Interviewer: Which surface does this nanobody cover on its target, a helix-turn-helix transcriptional regulator from Lactococcus?

The target: MHKNRLKEIRLEKGLTQKQLAQSLEVSPQMVLSWEKGLRNPKESTLEKIANALDVPVDYLTGKIYQIDLTVYEPSEDDIRAVKELIDNYFKKRKK

The starting nanobody: EVQLVESGGGLVQPGGSLRLSCAASGRTFRAYVMGWFRQAPGKGRELVASITPKAKVTYYPDSVEGRFTISRDNAKRMVYLQMNSLRAEDTAVYYCAAGKIIDEDTPPDYWGQGTQVTVSS

In silico complex, binder last:
């Protein structure tokens, strides 16, 4: 798991360490240790974490990135417009 | 902007049940964590339940866990608090709240006006 991916995704989902810990039936200290890289969760635990956060395991581990537009209730035209904005940004940015 | 209006408070006997409702308005309701807080006379507001935007995760402090259940209906823009096995200590004004994070230490972005719950013989 990439450093700080769990913290970033947890905050995207609106959860504190304590709230995520309660959902996973672990201590808040365990969540903290995962986020700081002091402990690495097993593959089965990664699956539980990803399910609680409602993301694919690959998103949790940093292998893919996703943008979820569902909360904006987009039309097909909205989705097309957003894709164009993304494309234009990456075409014009300096590396 | 989110506006929150609570309802369903009242007088109930110890051991009884009550269901609170919160009607929300605003285009981005589905993006917010929703929660319920309560404030007893002379005390600060305390968190009693929260629920993530897609309702995948709920949270309860020890004082109400097993007795209270939060839920949300995103299509109707409603949040509910089912309160069972009520005790005199549950007497408080209950507030619906919305924010990007809902916890004990960070004020939420929006509050309702509150609804009184009184547990008494």
């Amino acid at each position: 798991m990439h450093k700080n991916r769990l913290k970033e995704i947890r905050l995207e989902k609106g959860l504190t360490q304590k709230q995520l810990a309660q959902s996973l039936e672990v201590s808040p200290q365990m969540v903290l240790s995962w986020e700081k890289g002091l402990r690495n969760p097993k593959e089965s635990t990664l699956e539980k974490i990803a399910n609680a956060l409602d993301v694919p395991v690959d998103y949790l581990t940093g292998k893919i990135y996703q943008i979820d537009l569902t909360v904006y209730e987009p039309s097909e035209d909205d989705i097309r417009a957003v894709k164009e904005l993304i494309d234009n940004y990456f075409k014009k940015r300096k590396k | 902007e989110v506006q929150l209006v609570e309802s369903g408070g009242g007088l109930v006997q110890p051991g009884g049940s009550l269901r609170l409702s919160c009607a929300a308005s605003g285009r981005t309701f589905r993006a917010y964590v929703m929660g319920w807080f309560r404030q007893a006379p002379g005390k600060g507001r305390e968190l009693v339940a929260s629920i993530t935007p897609k309702a995948k995760v709920t949270y309860y402090p020890d004082s109400v866990e097993g007795r209270f259940t939060i839920s949300r209906d995103n299509a109707k823009r409603m949040v509910y608090l089912q309160m069972n096995s009520l005790r005199a200590e549950d007497t408080a004004v209950y507030y619906c709240a919305a924010g990007k994070i809902i916890d004990e230490d960070t004020p939420p972005d929006y509050w309702g006006q509150g609804t009184q719950v009184t547990v008494s013989s």

Designer: It covers the target's Gly14 to Thr16 loop and the following helix, reaching out to Asp54 and the stretch from Asp68 to Glu73. Numbering is sequential along each chain, and all mutations are in the nanobody. The structures are computed models, so every effect on binding is a prediction, not a measurement.

Interviewer: Do A31Y, K54N and Y59K leave the target more firmly bound?

Designer: No, far less firmly, by prediction, with no reliable pose. In the parent sequence, Ala31 rests on target Val71, Lys54 pairs with target Asp68, and Tyr59 lies across target Lys18, Gln19 and Gln22. A lysine at 59 might repel Lys18, though any of the mutations could contribute.

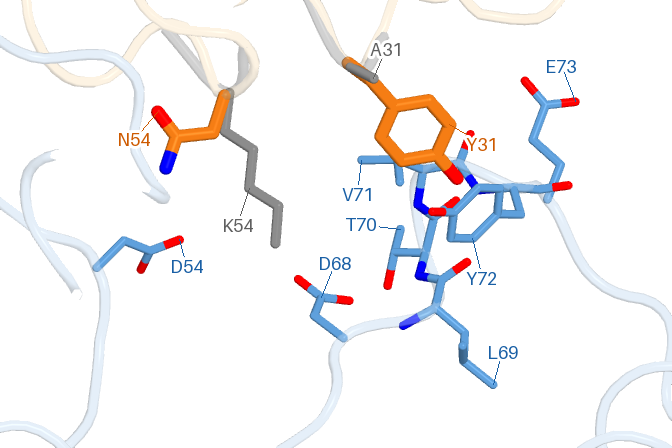
K54N and A31Y on the parent pose near target Asp68 and Val71, with old side chains gray, new ones orange and target residues blue. The close-ups each come from a single predicted structure, whose polar contacts are dashed; the discussion ignores those that don't recur across predictions.

Interviewer: Is the R30W, S50A, D103L design an improvement?

Designer: No, it's a large predicted step backward, and its placement is uncertain. Tryptophan cannot keep Arg30's salt bridge to target Glu73. The other mutations remove polar groups beside target Gln19 and Thr16, which may also hurt.

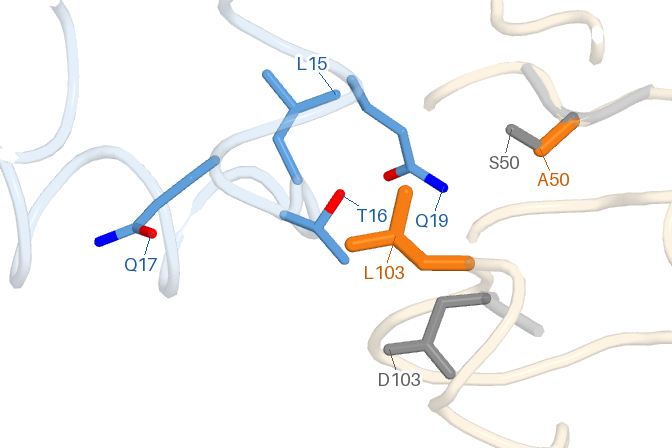
D103L and S50A on the parent pose, near target Thr16 and Gln19.

Interviewer: Do I101R and P108A reduce affinity?

Designer: No, predicted affinity seems steady, and the parent sequence stays. Ile101 sits against target Gly14, while arginine brings a like charge near target Arg10, apparently tolerably. Position 108 has no lasting contact either way.

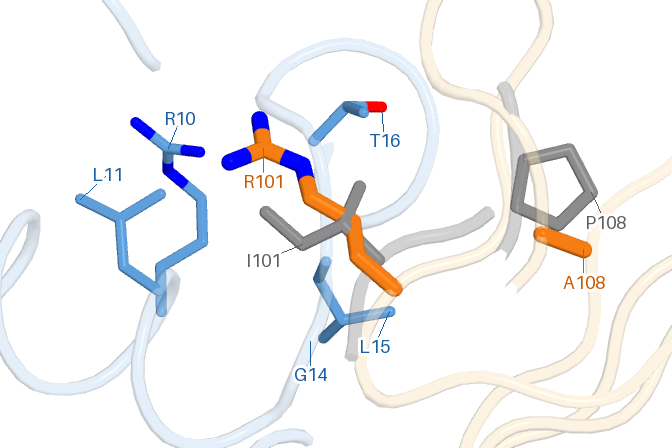
I101R and P108A, with target Arg10 and Gly14.

Interviewer: Has binding improved with A31L, V57H and I102R?

Designer: No, modelled binding declines sharply, leaving no dependable pose. Val57 nestles against target Leu15 and Ser23, where a larger, polar histidine may fit poorly. The other mutations could disturb Ala31's contact with target Val71 and Ile102's backbone hydrogen bond to target Gln19.

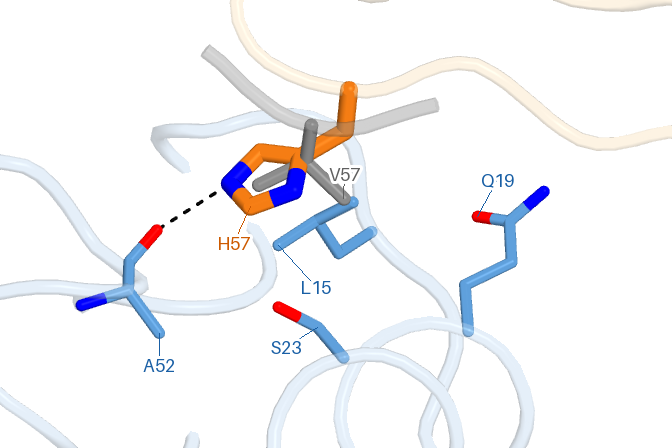
V57H among target Leu15, Ser23 and Ala52.

Interviewer: True or false: R30K, K54N and V57G cost some binding.

Designer: True, a great deal is predicted lost, and no clear arrangement emerges. Lysine keeps Arg30's charge, but asparagine gives up the salt bridge to target Asp68, and glycine has no side chain to cover target Leu15.

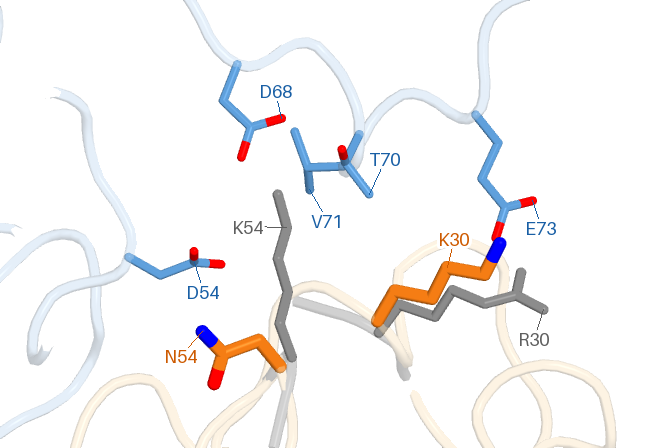
R30K and K54N, with target Asp68 and Glu73.

Interviewer: Are Y59D, K100R and I101E worth it?

Designer: Probably not; binding is predicted to fall steeply, with no trustworthy pose. Lys100 only grazes target Gly14, so the likelier costs are losing Tyr59's ring along the target helix and putting a charge where Ile101 meets Gly14.

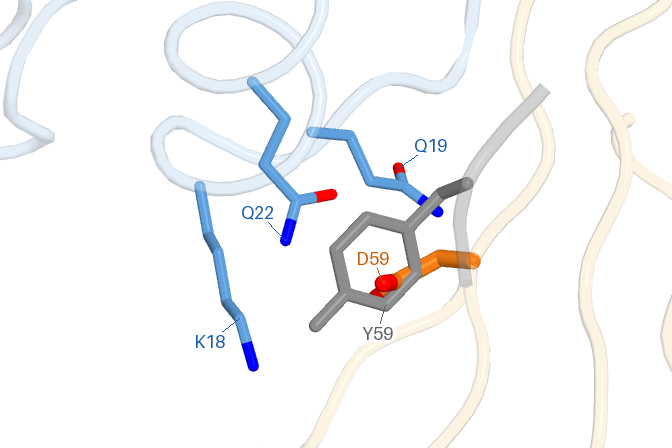
Y59D beside target Lys18, Gln19 and Gln22.

Interviewer: Do T52S, K54S and D103N give a firmer hold?

Designer: Yes, firmer in the model, and this becomes the parent sequence. Ser52 eases off target Leu15, Ser54 trades the salt bridge with target Asp68 for contact with target Asp54, and Asn103 stays on target Thr16. Elsewhere, binder Lys56 gains a hydrogen bond to target Asn51, while Ile101 leaves target Gly14. Smaller side chains may let CDR2 settle better, but no single mutation can be credited.

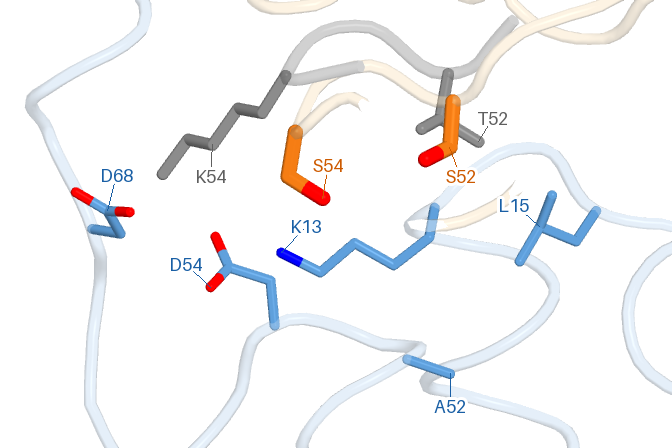
K54S and T52S near target Leu15, Asp54 and Asp68.

Interviewer: Is adding R30L, I101R and I102V an improvement?

Designer: Yes, a predicted improvement, and all are carried forward. Arg30 lies on target Val71 in the parent sequence, whereas Leu30 just brushes target Thr70. Position 101 shifts from target Thr16 to Gly14, Val102 keeps the backbone bond to target Gln19, and binder Ser50 gains a hydrogen bond to that glutamine. The benefit may come from this reseating.

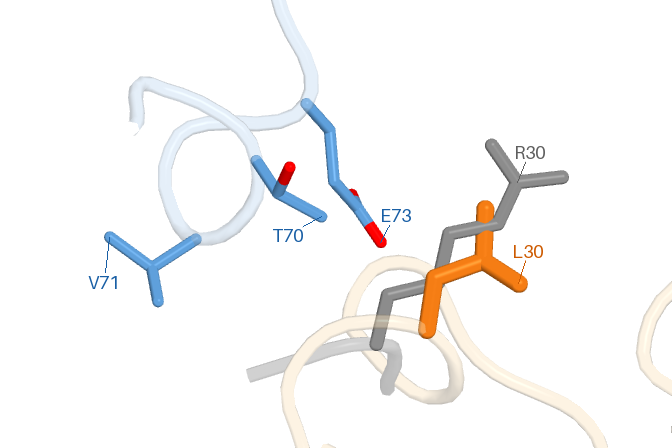
R30L near target Thr70, Val71 and Glu73.

Interviewer: Do V57D and Y59S reduce affinity?

Designer: Yes, computed affinity drops greatly, and the pose is unresolved. Val57 fits among target Leu15, Ser23 and Ala52, a largely nonpolar spot where burying aspartate is probably costly. Serine keeps a hydroxyl but lacks Tyr59's reach toward target Lys18.

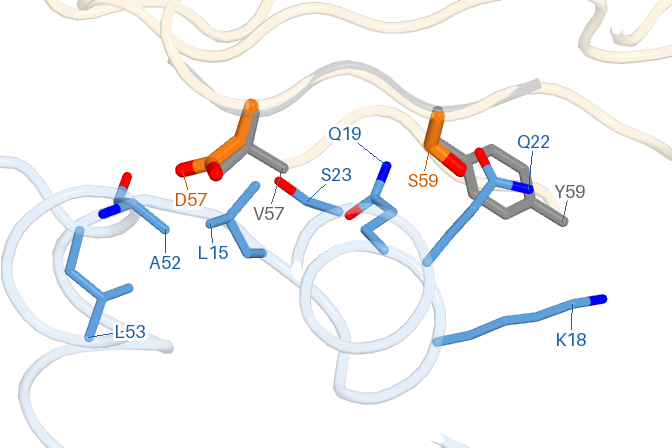
V57D and Y59S on the parent pose, with target Leu15, Lys18 and Ala52.

Interviewer: Does the R27Y, V57E, Y59K design bind better?

Designer: No, predicted binding declines severely, without a credible pose. Arg27 only skims target Glu73, so suspicion falls on the new charges at 57, beside target Leu15, and 59, beside target Lys18.

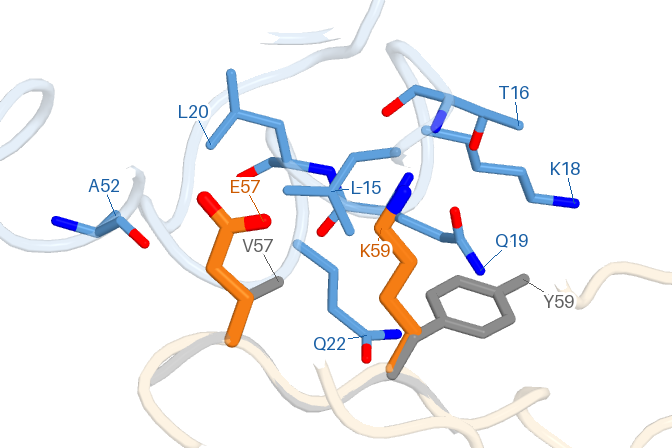
V57E and Y59K on the parent pose, with target Leu15 and Lys18.

Interviewer: True or false: L30S, A31G and V57T cost binding.

Designer: True, the expected loss is large, and the docking is uncertain. Threonine resembles valine in shape, so polarity beside target Leu15 may be the trouble. However, trimming Leu30 and Ala31 near target Thr70 and Val71 could also explain it.

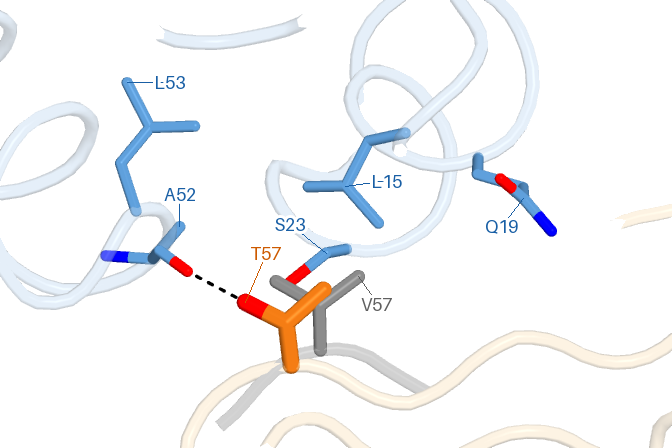
V57T among target Leu15, Ser23 and Ala52.

Interviewer: What about F29L, L30E and E104I? Worth it?

Designer: Probably not; modelled binding plunges, with no settled pose. Isoleucine cannot replace Glu104's salt bridge to target Lys18. Phe29 and Leu30 touch the target only lightly, though glutamate at 30 might be repelled by target Glu73.

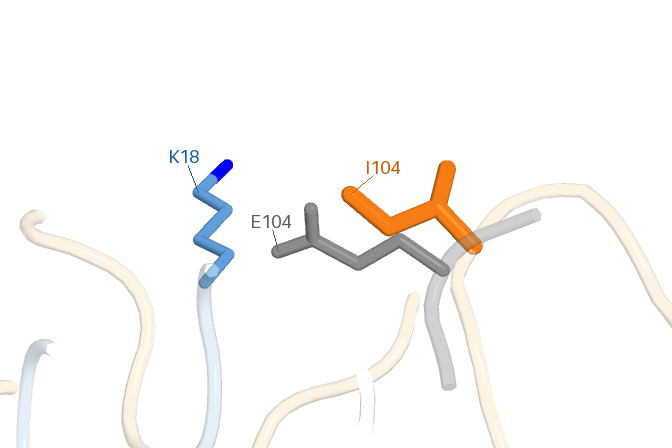
E104I on the parent pose, beside target Lys18.

Interviewer: Do T28Y and A55G leave the target held more firmly?

Designer: Yes, more firmly by prediction, so both join the parent sequence. Thr28's backbone hydrogen bond to target Glu73 gives way to Tyr28 lying against target Tyr72. Contact between aromatic residues plausibly helps. Position 55 has no persistent contact before or after, but glycine's flexibility could contribute.

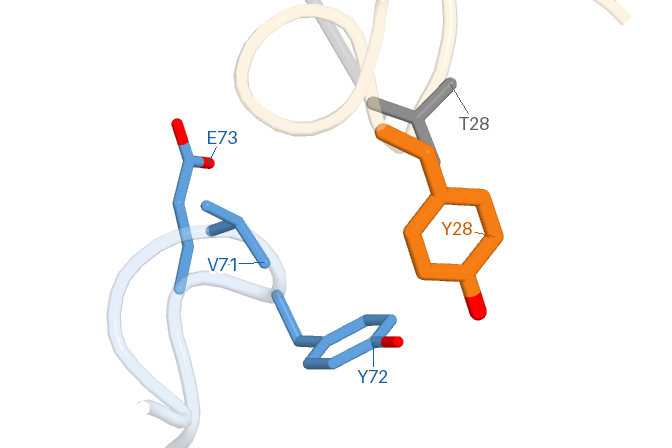
T28Y beside target Val71, Tyr72 and Glu73.

Interviewer: Is the Y28I, S52A, E104R design an improvement?

Designer: No, it's a major predicted setback, with no convincing pose. Isoleucine removes the ring against target Tyr72, and arginine reverses the charge facing target Lys18. Ser52 hardly reaches target Leu15, so it may matter less.

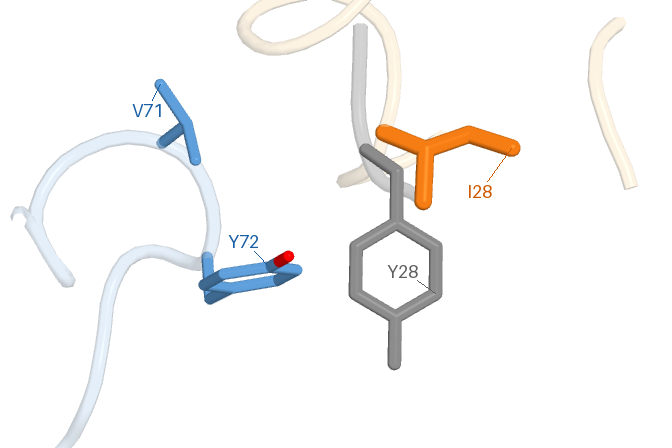
Y28I on the parent pose, near target Val71 and Tyr72.

Interviewer: Do L30G, S54K and N103S lower affinity?

Designer: Yes, predicted affinity falls a long way, even though Lys54 forms salt bridges with target Asp54 and Asp68. Position 30 nearly loses target Val71, position 103 nearly loses target Thr16, and binder Val57 parts from target Leu20. The charge pairs apparently cannot offset looser packing.

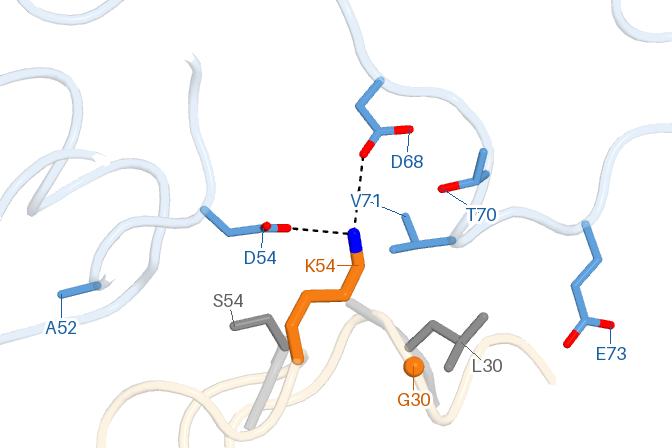
S54K and L30G, with target Asp54, Asp68 and Val71.

Interviewer: Has binding improved with S50L, V57A and Y59L?

Designer: No, computed binding declines heavily, and the placement is unreliable. Leucine side chains cannot make Ser50's hydrogen bond to target Gln19 or Tyr59's to target Lys18. Alanine probably underfills Val57's niche, so being nonpolar seems insufficient here.

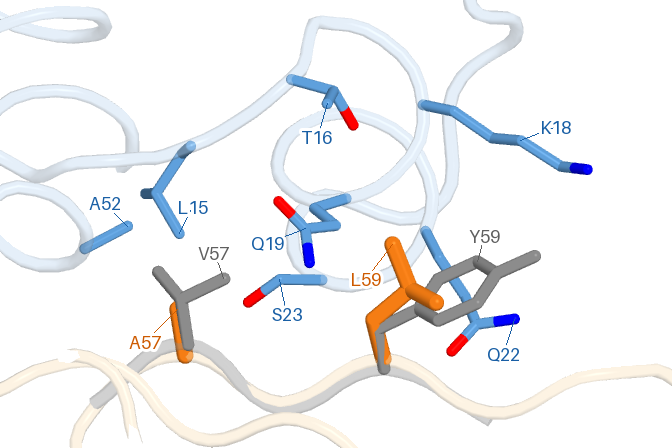
V57A and Y59L on the parent pose, with target Leu15, Lys18 and Gln19.

Interviewer: True or false: Y28H and L30D cost binding.

Designer: True, much is lost in the prediction. His28 rests on target Val71 instead of Tyr72, Asp30 loses leucine's contact with Val71, and binder Arg77 loses its salt bridge to target Glu73. Aspartate seems ill suited to a nonpolar patch with an acidic neighbour.

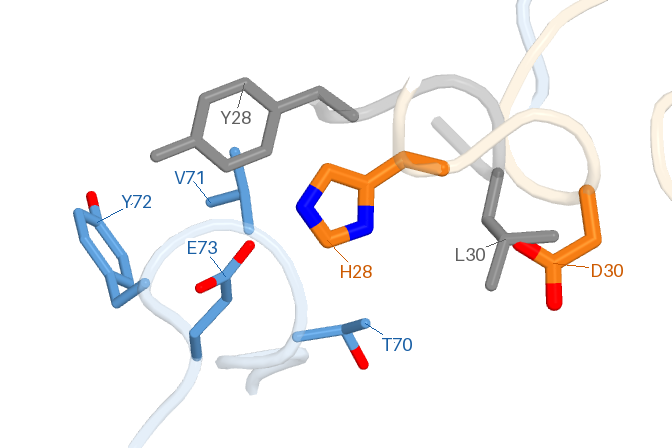
Y28H and L30D near target Val71, Tyr72 and Glu73.

Interviewer: Are K56I and N103Y worth making?

Designer: Probably not; a large drop is predicted, with no well-defined pose. Isoleucine forfeits Lys56's hydrogen bond to target Asn51 and salt bridge to target Asp54. Tyrosine may also crowd target Thr16, where Asn103 fits.

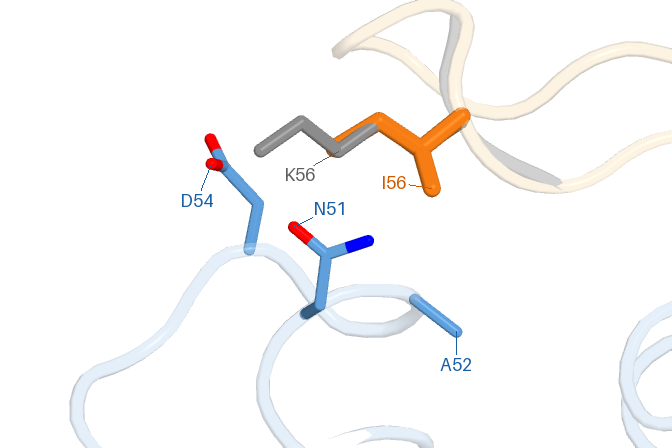
K56I on the parent pose, beside target Asn51, Ala52 and Asp54.

Interviewer: Which design comes out best?

Designer: The one carrying T28Y, R30L, T52S, K54S, A55G, I101R, I102V and D103N. It is predicted to bind far better than the start, with a confidently modelled interface.

Its sequence: EVQLVESGGGLVQPGGSLRLSCAASGRYFLAYVMGWFRQAPGKGRELVASISPSGKVTYYPDSVEGRFTISRDNAKRMVYLQMNSLRAEDTAVYYCAAGKRVNEDTPPDYWGQGTQVTVSS

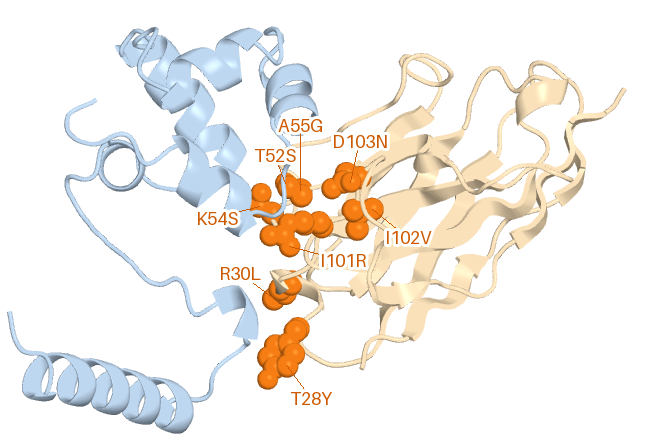
The final complex, with the target pale blue, the binder pale orange and mutated side chains as orange spheres.

Interviewer: So what does this target want from a binder?

Designer: The predictions favor a compact, nonpolar Val57 among target Leu15, Leu20, Ser23 and Ala52, with Tyr59's ring along the helix and a hydrogen bond to target Lys18. Around these, they favor polar partners: Ser50 and the backbone of 102 for target Gln19, a positive Lys56 for target Asn51 and Asp54, and a negative Glu104 for target Lys18. At the edge, they favor Tyr28 against target Tyr72 and Leu30 and Ala31 against target Val71, along with small residues at binder positions 52 and 54.

They disfavor replacing Val57 or Tyr59, removing the charges at 56 or 104, and putting acidic or tiny residues at 30. Because every design changes several positions together, each preference remains an inference.